Biochemist: The target is an ArsR family transcriptional regulator from Halobacteria, possibly just one domain of it, and the binder is an antibody Fv.

Target sequence: MSTSETVTSDTSPESGWEPVRELPPSAKLVAKVLEYNGSLTQSQLAEETLLPPRTVRYALSRLEEVGVVESRFSFADARKRIYSLTIE

Starting antibody: VH: QVQLKQSGAELMKPGASVKISCKATGYTFTNYYMEWVKQRPGHGLEWIGEIYPRLGITNYNEKFKGKATLTADTSSNTAYMQLSSLTSEDSAVYYCAREGDSYSSSSDGDEFLFWGQGTSVTVSS VL: DIQLTQSPASLSASVGETVTITCRASGNIFGRLAWYQQKQGKSPQLLVYNALFLADGVPSRFSGSGSGTQYSLKINSLQPEDFGNYYCQHYKAPPLTFGGGTKLELK

Modelled complex:
């Protein structure tokens, strides 16, 4: 039976994503692009989402506020932030 | 070299409107947000809003909606702020500032990196 | 809206002293904070961005620190050119508010 690959440890399929539901479309797009790409810088997110740079920055701020996104400073350049989802 | 040159001081009557210019040189005008800041003696700095010249997208501090209007002319590389219905509370020095560089520097570009020299607006009756 | 509270409002110090200025945010700003210096009659100038990093050309006697809601600017071994006004600013989300400022005066 190859049809049973559904994640079963979660009380709801959307439980990790629920905080994103009430956020602006820009934040949803940024979150989905991070889901697809793993981790990206702010400028890479602007390139991938085609959003204005400030729209990306404010979207990331909203996602950080609800705990869906985290950032860390890059090993290659400690002054740049790399963003990733905290949820699966 | 990045430079932001603002228009000269303005002496205005209450109820009038004024338009302050900020001419940008030394960088690609359409690639960066332009910020606007108010400074009254004894009141520090207040963020008015910002404009992305490529698309004309603006974000305003709610306190300044209806007071300030931000525009940009990409053919002259000049940002503008119009203040309407002037009162004595609008007497201040006004600055334009360009955001940082997220592509060629090691910052995310969120800070206000280059500042104009300021434009003094005095409103008297 | 995030509000920033700077302290002290004014500070007197001598050349060679070390001073610290603080900035408290009303909510988490995730290190999205800058420090500016403004000398009398001049435009503000960026000193520190992202709470921690010196802008190009800023002397190493300046340093920024902090996270969450608590941030500081430290100036080691004050020089005569360091006297003036200092402002913190956040850029987490609009409105991009400033602290009330700190006037640093020669004692």
């Amino acid at each position: 039976m190859s049809t049973s690959e559904t994640v079963t440890s979660d009380t709801s399929p959307e439980s990790g994503w629920e905080p994103v539901r009430e956020l602006p479309p820009s934040a949803k797009l940024v979150a989905k692009v991070l889901e697809y790409n793993g981790s990206l810088t702010q400028s890479q997110l602007a390139e991938e989402t085609l959003l204005p740079p400030r729209t990306v920055r404010y979207a990331l701020s909203r996602l950080e506020e609800v705990g869906v996104v985290e950032s860390r400073f890059s090993f290659a350049d400690a002054r740049k932030r790399i963003y990733s989802l905290t949820i699966e | 070299q990045v430079q932001l040159k603002q228009s000269g001081a303005e002496l205005m009557k209450p109820g009038a409107s004024v338009k302050i210019s900020c001419k940008a040189t030394g960088y690609t005008f359409t690639n960066y947000y332009m910020e606007w800041v108010k400074q009254r003696p004894g009141h520090g700095l207040e963020w008015i809003g910002e404009i992305y010249p490529r698309l004309g997208i603006t974000n305003y501090n709610e306190k300044f909606k209806g007071k300030a209007t931000l525009t940009a002319d990409t053919s002259s590389n000049t940002a503008y702020m119009q203040l309407s219905s002037l009162t004595s509370e609008d007497s201040a020095v006004y600055y334009c500032a360009r955001e940082g560089d997220s592509y060629s520097s090691s910052s995310d570009g969120d800070e206000f990196l280059f500042w104009g020299q300021g434009t003094s607006v005095t409103v008297s009756s | 809206d995030i509000q920033l509270t700077q302290s002290p409002a004014s500070l007197s110090a001598s050349v060679g002293e070390t001073v610290t200025i603080t900035c408290r945010a009303s909510g988490n700003i995730f290190g999205r904070l800058a420090w500016y210096q403004q000398k009398q009659g001049k435009s503000p100038q960026l000193l520190v961005y992202n709470a921690l990093f010196l802008a190009d050309g800023v002397p190493s006697r300046f340093s920024g620190s902090g996270s969450g809601t608590q941030y500081s600017l430290k100036i080691n071994s004050l020089q005569p050119e360091d006297f003036g006004n200092y402002y913190c600013q956040h850029y987490k989300a609009p409105p991009l508010t400033f602290g009330g400022g700190t006037k640093l005066e020669l004692k």

Where does the antibody sit?

Structural biologist: Across an arginine-rich surface of helices, strands and loops, including the target's Arg54, Arg57, Arg79 and Arg81. Numbering is sequential along each chain, not an antibody scheme. All structures and outcomes here are predictions, with no measured affinity behind them.

Biochemist: The first step is light-chain A93L, in CDR-L3. What happens?

Structural biologist: It ranks higher. Alanine only grazes the target's Tyr58 and Ser61, while leucine rests against both and reaches Arg62, probably filling spare room along the helix. This becomes the parent sequence, the running best against which the next swap is compared.

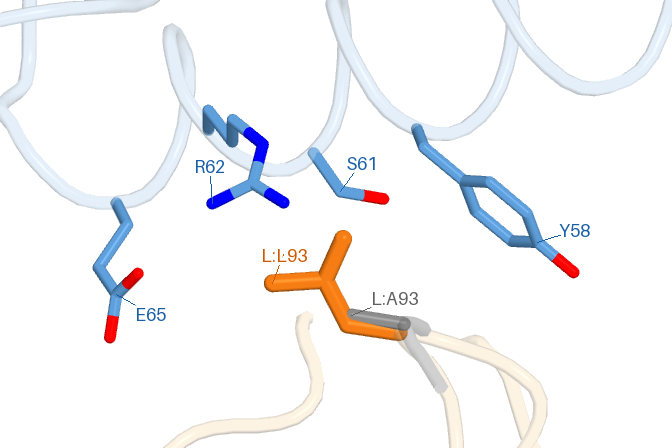
Light-chain A93L, old side chain gray and new orange, with target Tyr58, Ser61, Arg62 and Glu65 in blue. Only one of the repeated predictions is pictured each time, with dashes for its possible hydrogen bonds; a bond that most other predictions lack is treated as absent in the text.

Biochemist: And heavy-chain I57L, in CDR-H2?

Structural biologist: The ranking holds level, so isoleucine stays. Both isomers just brush the target's Pro52, and moving the branch point seems to matter little.

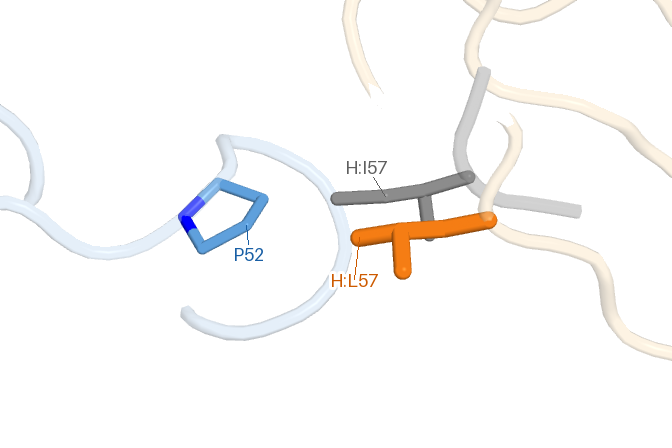
Heavy-chain I57L beside target Pro52.

Biochemist: What about light-chain D56E, in CDR-L2?

Structural biologist: It is predicted to be harmless, but is not kept. Aspartate lies at the fringe of the target's Arg79, and the longer glutamate finds no lasting partner.

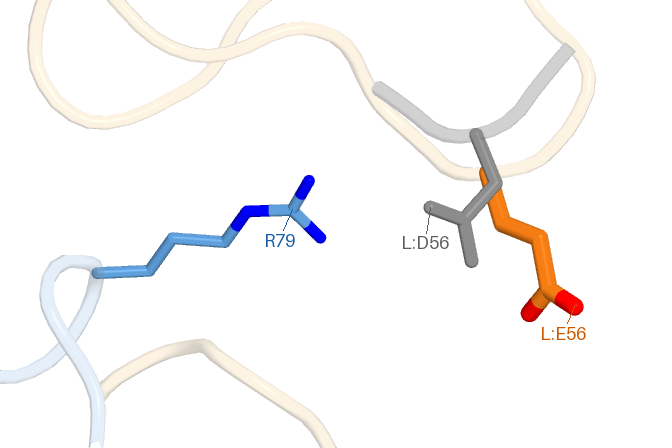
Light-chain D56E with target Arg79.

Biochemist: How does light-chain R32Y, in CDR-L1, fare?

Structural biologist: It comes out far ahead in the prediction and joins the parent sequence. Arginine forms a salt bridge with the target's Glu64, but crowds the like charges of Arg57 and Arg81. Tyrosine lies against all three and hydrogen-bonds to target Arg57, Glu64 and Tyr83. A neutral ring likely relieves the repulsion while preserving polar contacts.

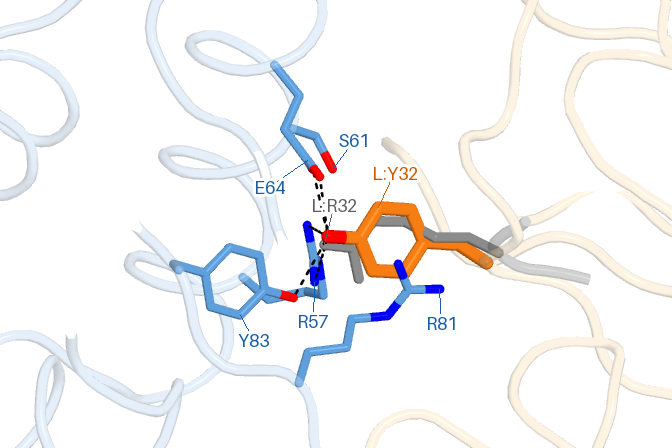
Light-chain R32Y among target Arg57, Ser61, Glu64, Arg81 and Tyr83.

Biochemist: And next door, light-chain G31K?

Structural biologist: It makes no real difference to the ranking and is set aside. Either residue hydrogen-bonds to the target's Arg81 through its backbone, which needs no particular side chain.

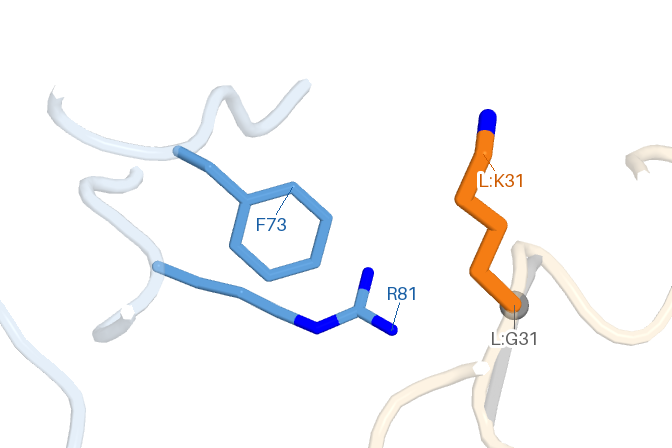
Light-chain G31K near target Phe73 and Arg81.

Biochemist: Suppose light-chain G31K comes together with heavy-chain E111D, in CDR-H3?

Structural biologist: The pair is expected to help, and both enter the parent sequence. Glu111 has no stable target contact, whereas the shorter aspartate makes a salt bridge with the target's Arg79. Lys31 keeps its backbone bond and now leans on target Phe73. Since G31K alone is neutral, the gain plausibly comes from Asp111 or the combination. Other CDR-H3 contacts also rearrange around target Asp77 and Lys80.

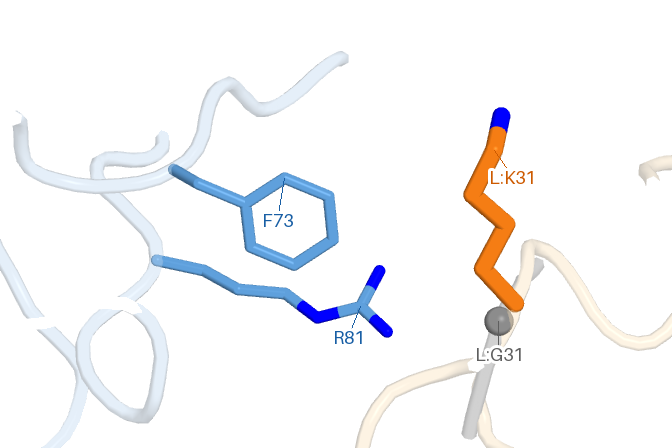
Light-chain G31K, from the paired swap, with target Phe73 and Arg81.

Biochemist: What does light-chain Y49W do in the framework?

Structural biologist: It ranks lower, so tyrosine remains. Tyrosine contacts the target's Ala78 and Arg79, but tryptophan retains only Arg79, and heavy-chain Tyr33 loses contacts too. The bigger ring may fit this loop poorly.

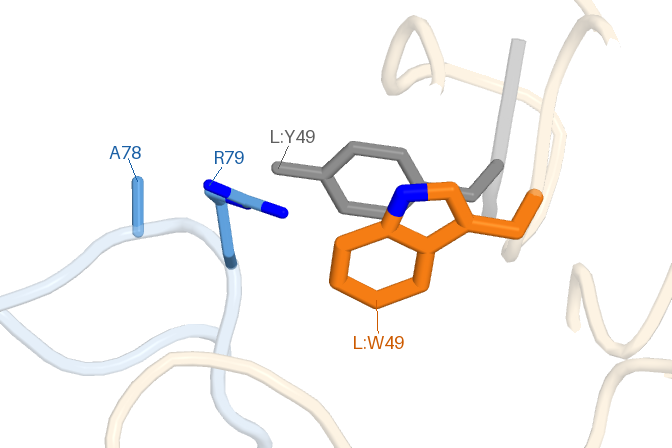
Light-chain Y49W beside target Ala78 and Arg79.

Biochemist: Back in CDR-H3, heavy-chain S106P?

Structural biologist: The prediction hardly moves, and the swap is left out. Serine only skims the target's Ser43 and Lys80. Proline loses that touch, while neighboring heavy-chain Ser105 gains a hydrogen bond to Ser43, perhaps compensating.

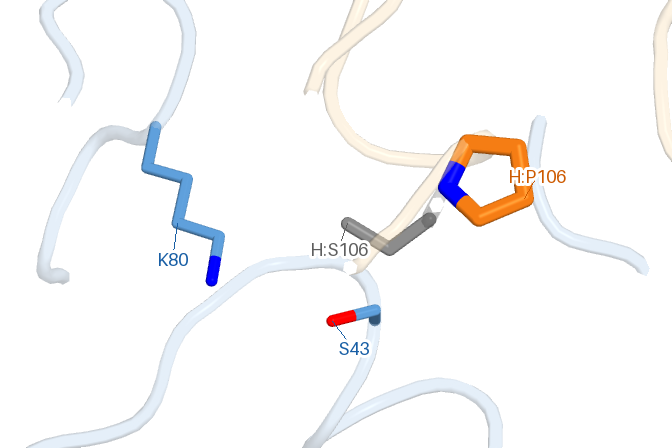
Heavy-chain S106P with target Ser43 and Lys80.

Biochemist: The next step combines heavy-chain D101E and light-chain Y91D.

Structural biologist: Together they are expected to hurt, and neither is kept. Heavy-chain 101 goes from slight contact with the target's Arg79 to a backbone hydrogen bond, and light-chain 91 retains its backbone bond to target Arg57. These contacts don't explain the drop or single out either swap.

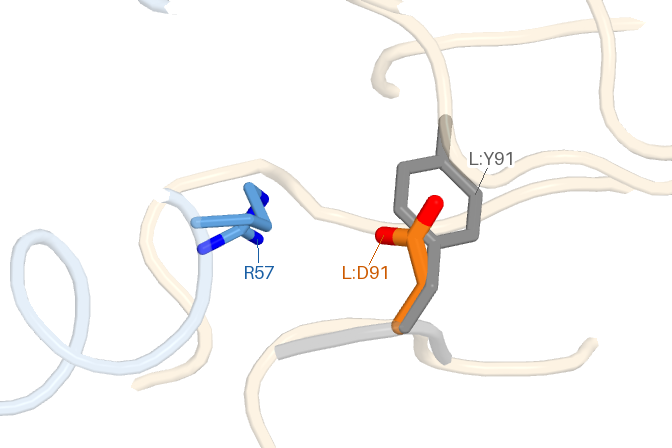
Light-chain Y91D near target Arg57.

Biochemist: How about heavy-chain S102Y?

Structural biologist: It falls behind the parent sequence and is dropped. Serine nestles against the target's Lys80. Tyrosine makes a backbone bond there and reaches Gln42 and Pro53, but heavy-chain Tyr33 and Tyr52 lose Pro53, and Tyr33 loses its bond to the target's Arg54 backbone. The added bulk seems to gain contacts at its neighbors' expense.

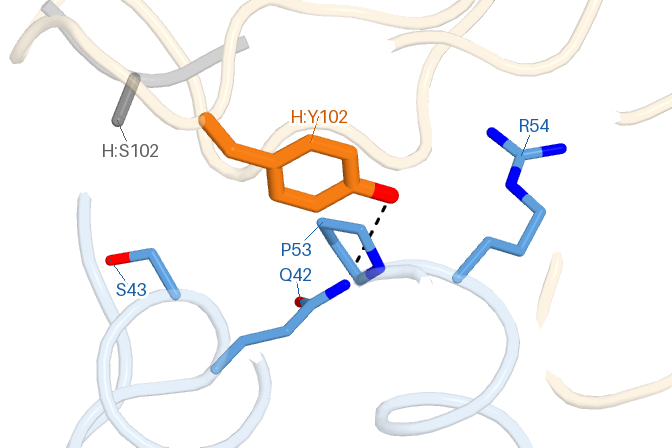
Heavy-chain S102Y with target Gln42, Ser43, Pro53 and Arg54, the old binder overlaid on the new pose.

Biochemist: And heavy-chain S107I, further along that loop?

Structural biologist: This one ranks about the same, so serine stays. Isoleucine maintains contact with the target's Pro53 but loses the backbone bond to Gln42. A new bond from heavy-chain Ser102 to target Asp77 may offset that.

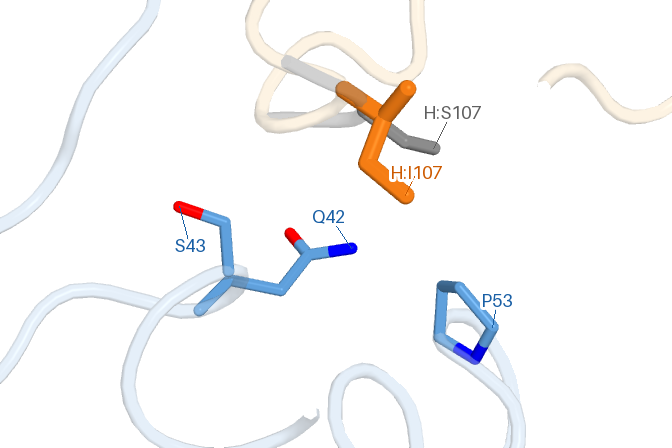
Heavy-chain S107I by target Gln42, Ser43 and Pro53.

Biochemist: What of heavy-chain S102Q with light-chain N50Q, in CDR-L2?

Structural biologist: That pairing is predicted to be harmful and is discarded. Gln102 leaves the target's Lys80 and only grazes Gln42 and Pro53, while heavy-chain Tyr103 and Ser104 lose their bonds to target Asp77 and Lys80. Gln50 holds on to target Phe73 and Arg81, but bonds to the backbone of Arg79 instead of Ala78. Crowding at 102 would fit the tyrosine result, though either swap could be responsible.

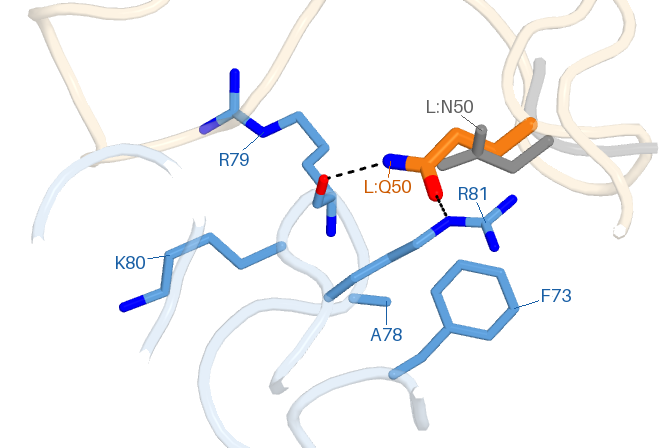
Light-chain N50Q with target Phe73, Ala78, Arg79, Lys80 and Arg81.

Biochemist: Then heavy-chain G100N?

Structural biologist: It ranks lower, and glycine is retained. Both residues scarcely meet the target's Arg79, but with asparagine, heavy-chain residues 102 to 104 lose contacts with target Asp77 and Lys80. Glycine may allow a loop shape that a side chain disturbs.

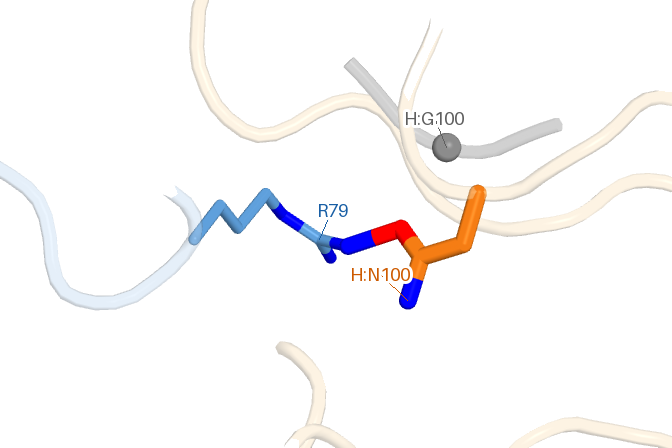
Heavy-chain G100N near target Arg79.

Biochemist: Does heavy-chain R54K, in CDR-H2, change anything?

Structural biologist: It comes out even and is not adopted. The charge is conserved, and neither residue engages the target consistently.

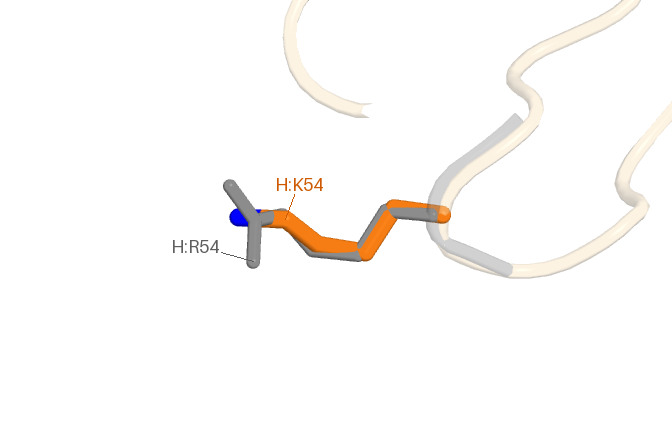
Heavy-chain R54K, with no target residue near enough to draw.

Biochemist: And heavy-chain S104G?

Structural biologist: It is predicted to be harmless, though the parent sequence keeps serine. Glycine gives up the hydrogen bond to the target's Lys80, suggesting that bond is dispensable on its own.

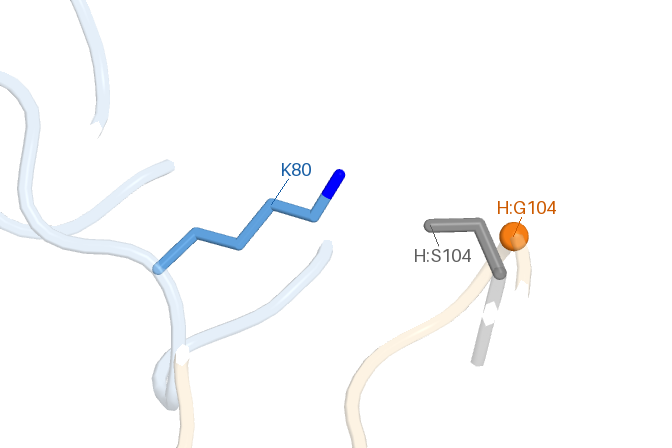
Heavy-chain S104G beside target Lys80.

Biochemist: What happens with heavy-chain D111I?

Structural biologist: It comes out behind in the prediction, so aspartate stays. Isoleucine loses the salt bridge to the target's Arg79 and makes no regular contact, although light-chain Asp56 picks up that arginine. Since glutamate also fails to engage, both charge and length probably matter here.

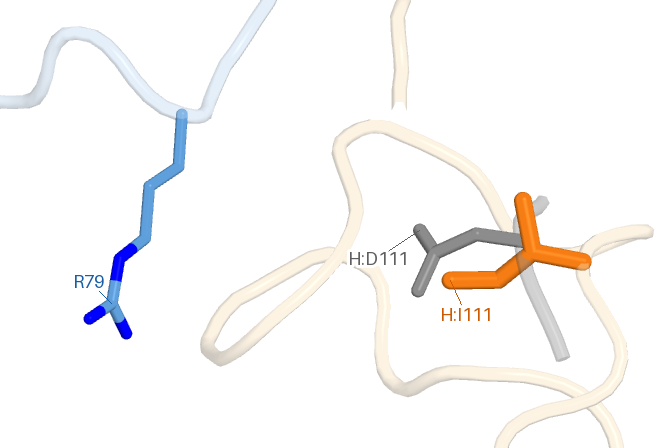
Heavy-chain D111I with target Arg79.

Biochemist: How do light-chain F30L and Y49V do together?

Structural biologist: They are expected to hurt and are not carried forward. Phe30 covers the target's Glu64 and Glu65; leucine loses Glu65 but keeps the backbone bond to Arg81. Val49 loses target Ala78 and hardly reaches Arg79. Reduced surface contact is a plausible cause, but the swaps' shares cannot be separated.

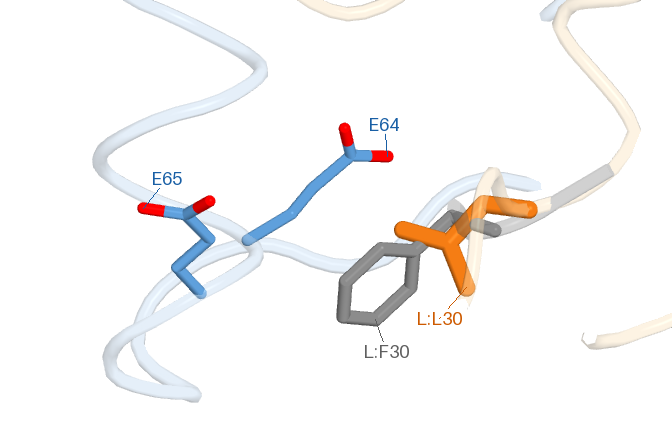
Light-chain F30L against target Glu64 and Glu65.

Biochemist: And heavy-chain Y33T, in CDR-H1?

Structural biologist: It ranks lower and is dropped. Tyrosine lies against the target's Pro53 and Arg54 and hydrogen-bonds to the Arg54 backbone. Threonine keeps only the side-on contact with Arg54, apparently too short to do the rest.

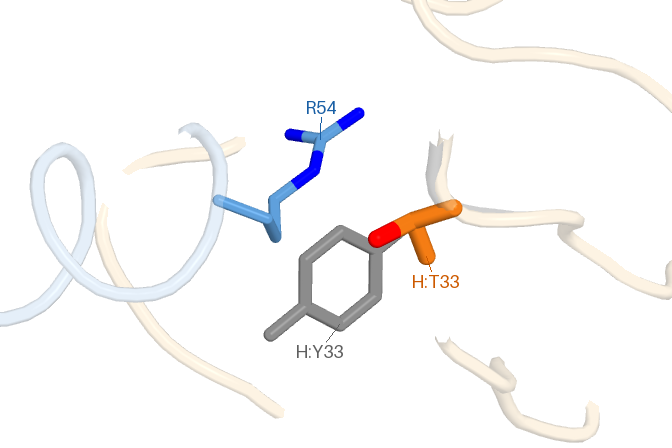
Heavy-chain Y33T by target Arg54, the old binder overlaid on the new pose.

Biochemist: Which design is best overall?

Structural biologist: The one carrying light-chain A93L, R32Y and G31K with heavy-chain E111D. It ranks far above the start, with a confidently predicted interface.

Final antibody: VH: QVQLKQSGAELMKPGASVKISCKATGYTFTNYYMEWVKQRPGHGLEWIGEIYPRLGITNYNEKFKGKATLTADTSSNTAYMQLSSLTSEDSAVYYCAREGDSYSSSSDGDDFLFWGQGTSVTVSS VL: DIQLTQSPASLSASVGETVTITCRASGNIFKYLAWYQQKQGKSPQLLVYNALFLADGVPSRFSGSGSGTQYSLKINSLQPEDFGNYYCQHYKLPPLTFGGGTKLELK

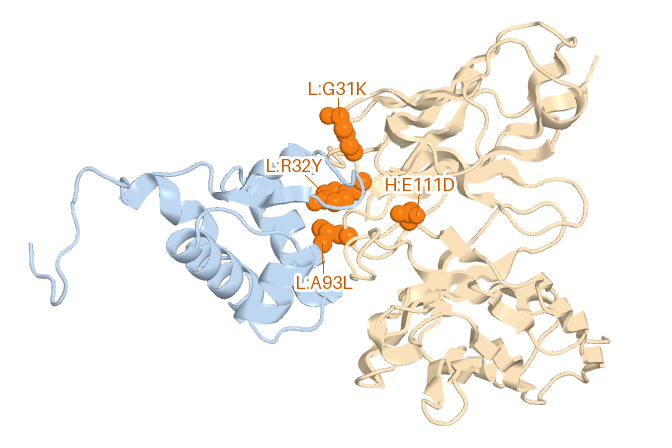
The final complex, target pale blue and binder pale orange, with side chains that differ from the start as orange spheres.

Biochemist: So what does this target want from a binder?

Structural biologist: The predictions favor well-placed acids facing its arginines. Heavy-chain Glu35, Glu50, Glu99 and Asp110 pair with target Arg54, and Asp110 also with Arg57, though no swap tests them. At heavy-chain 111, the short aspartate suits target Arg79.

They also favor a neutral, hydrogen-bonding ring at light-chain 32, between target Arg57 and Arg81, and leucine at light-chain 93, against target Tyr58, Ser61 and Arg62. Tyrosines are preferred at heavy-chain 33, by target Pro53 and Arg54, and light-chain 49, by target Ala78 and Arg79.

They argue against positive charge at light-chain 32, bulk at heavy-chain 100 or 102, and shrinking the contacting aromatics. Swaps at the fringe change little, and an extra contact may be a poor trade if it dislodges its neighbors.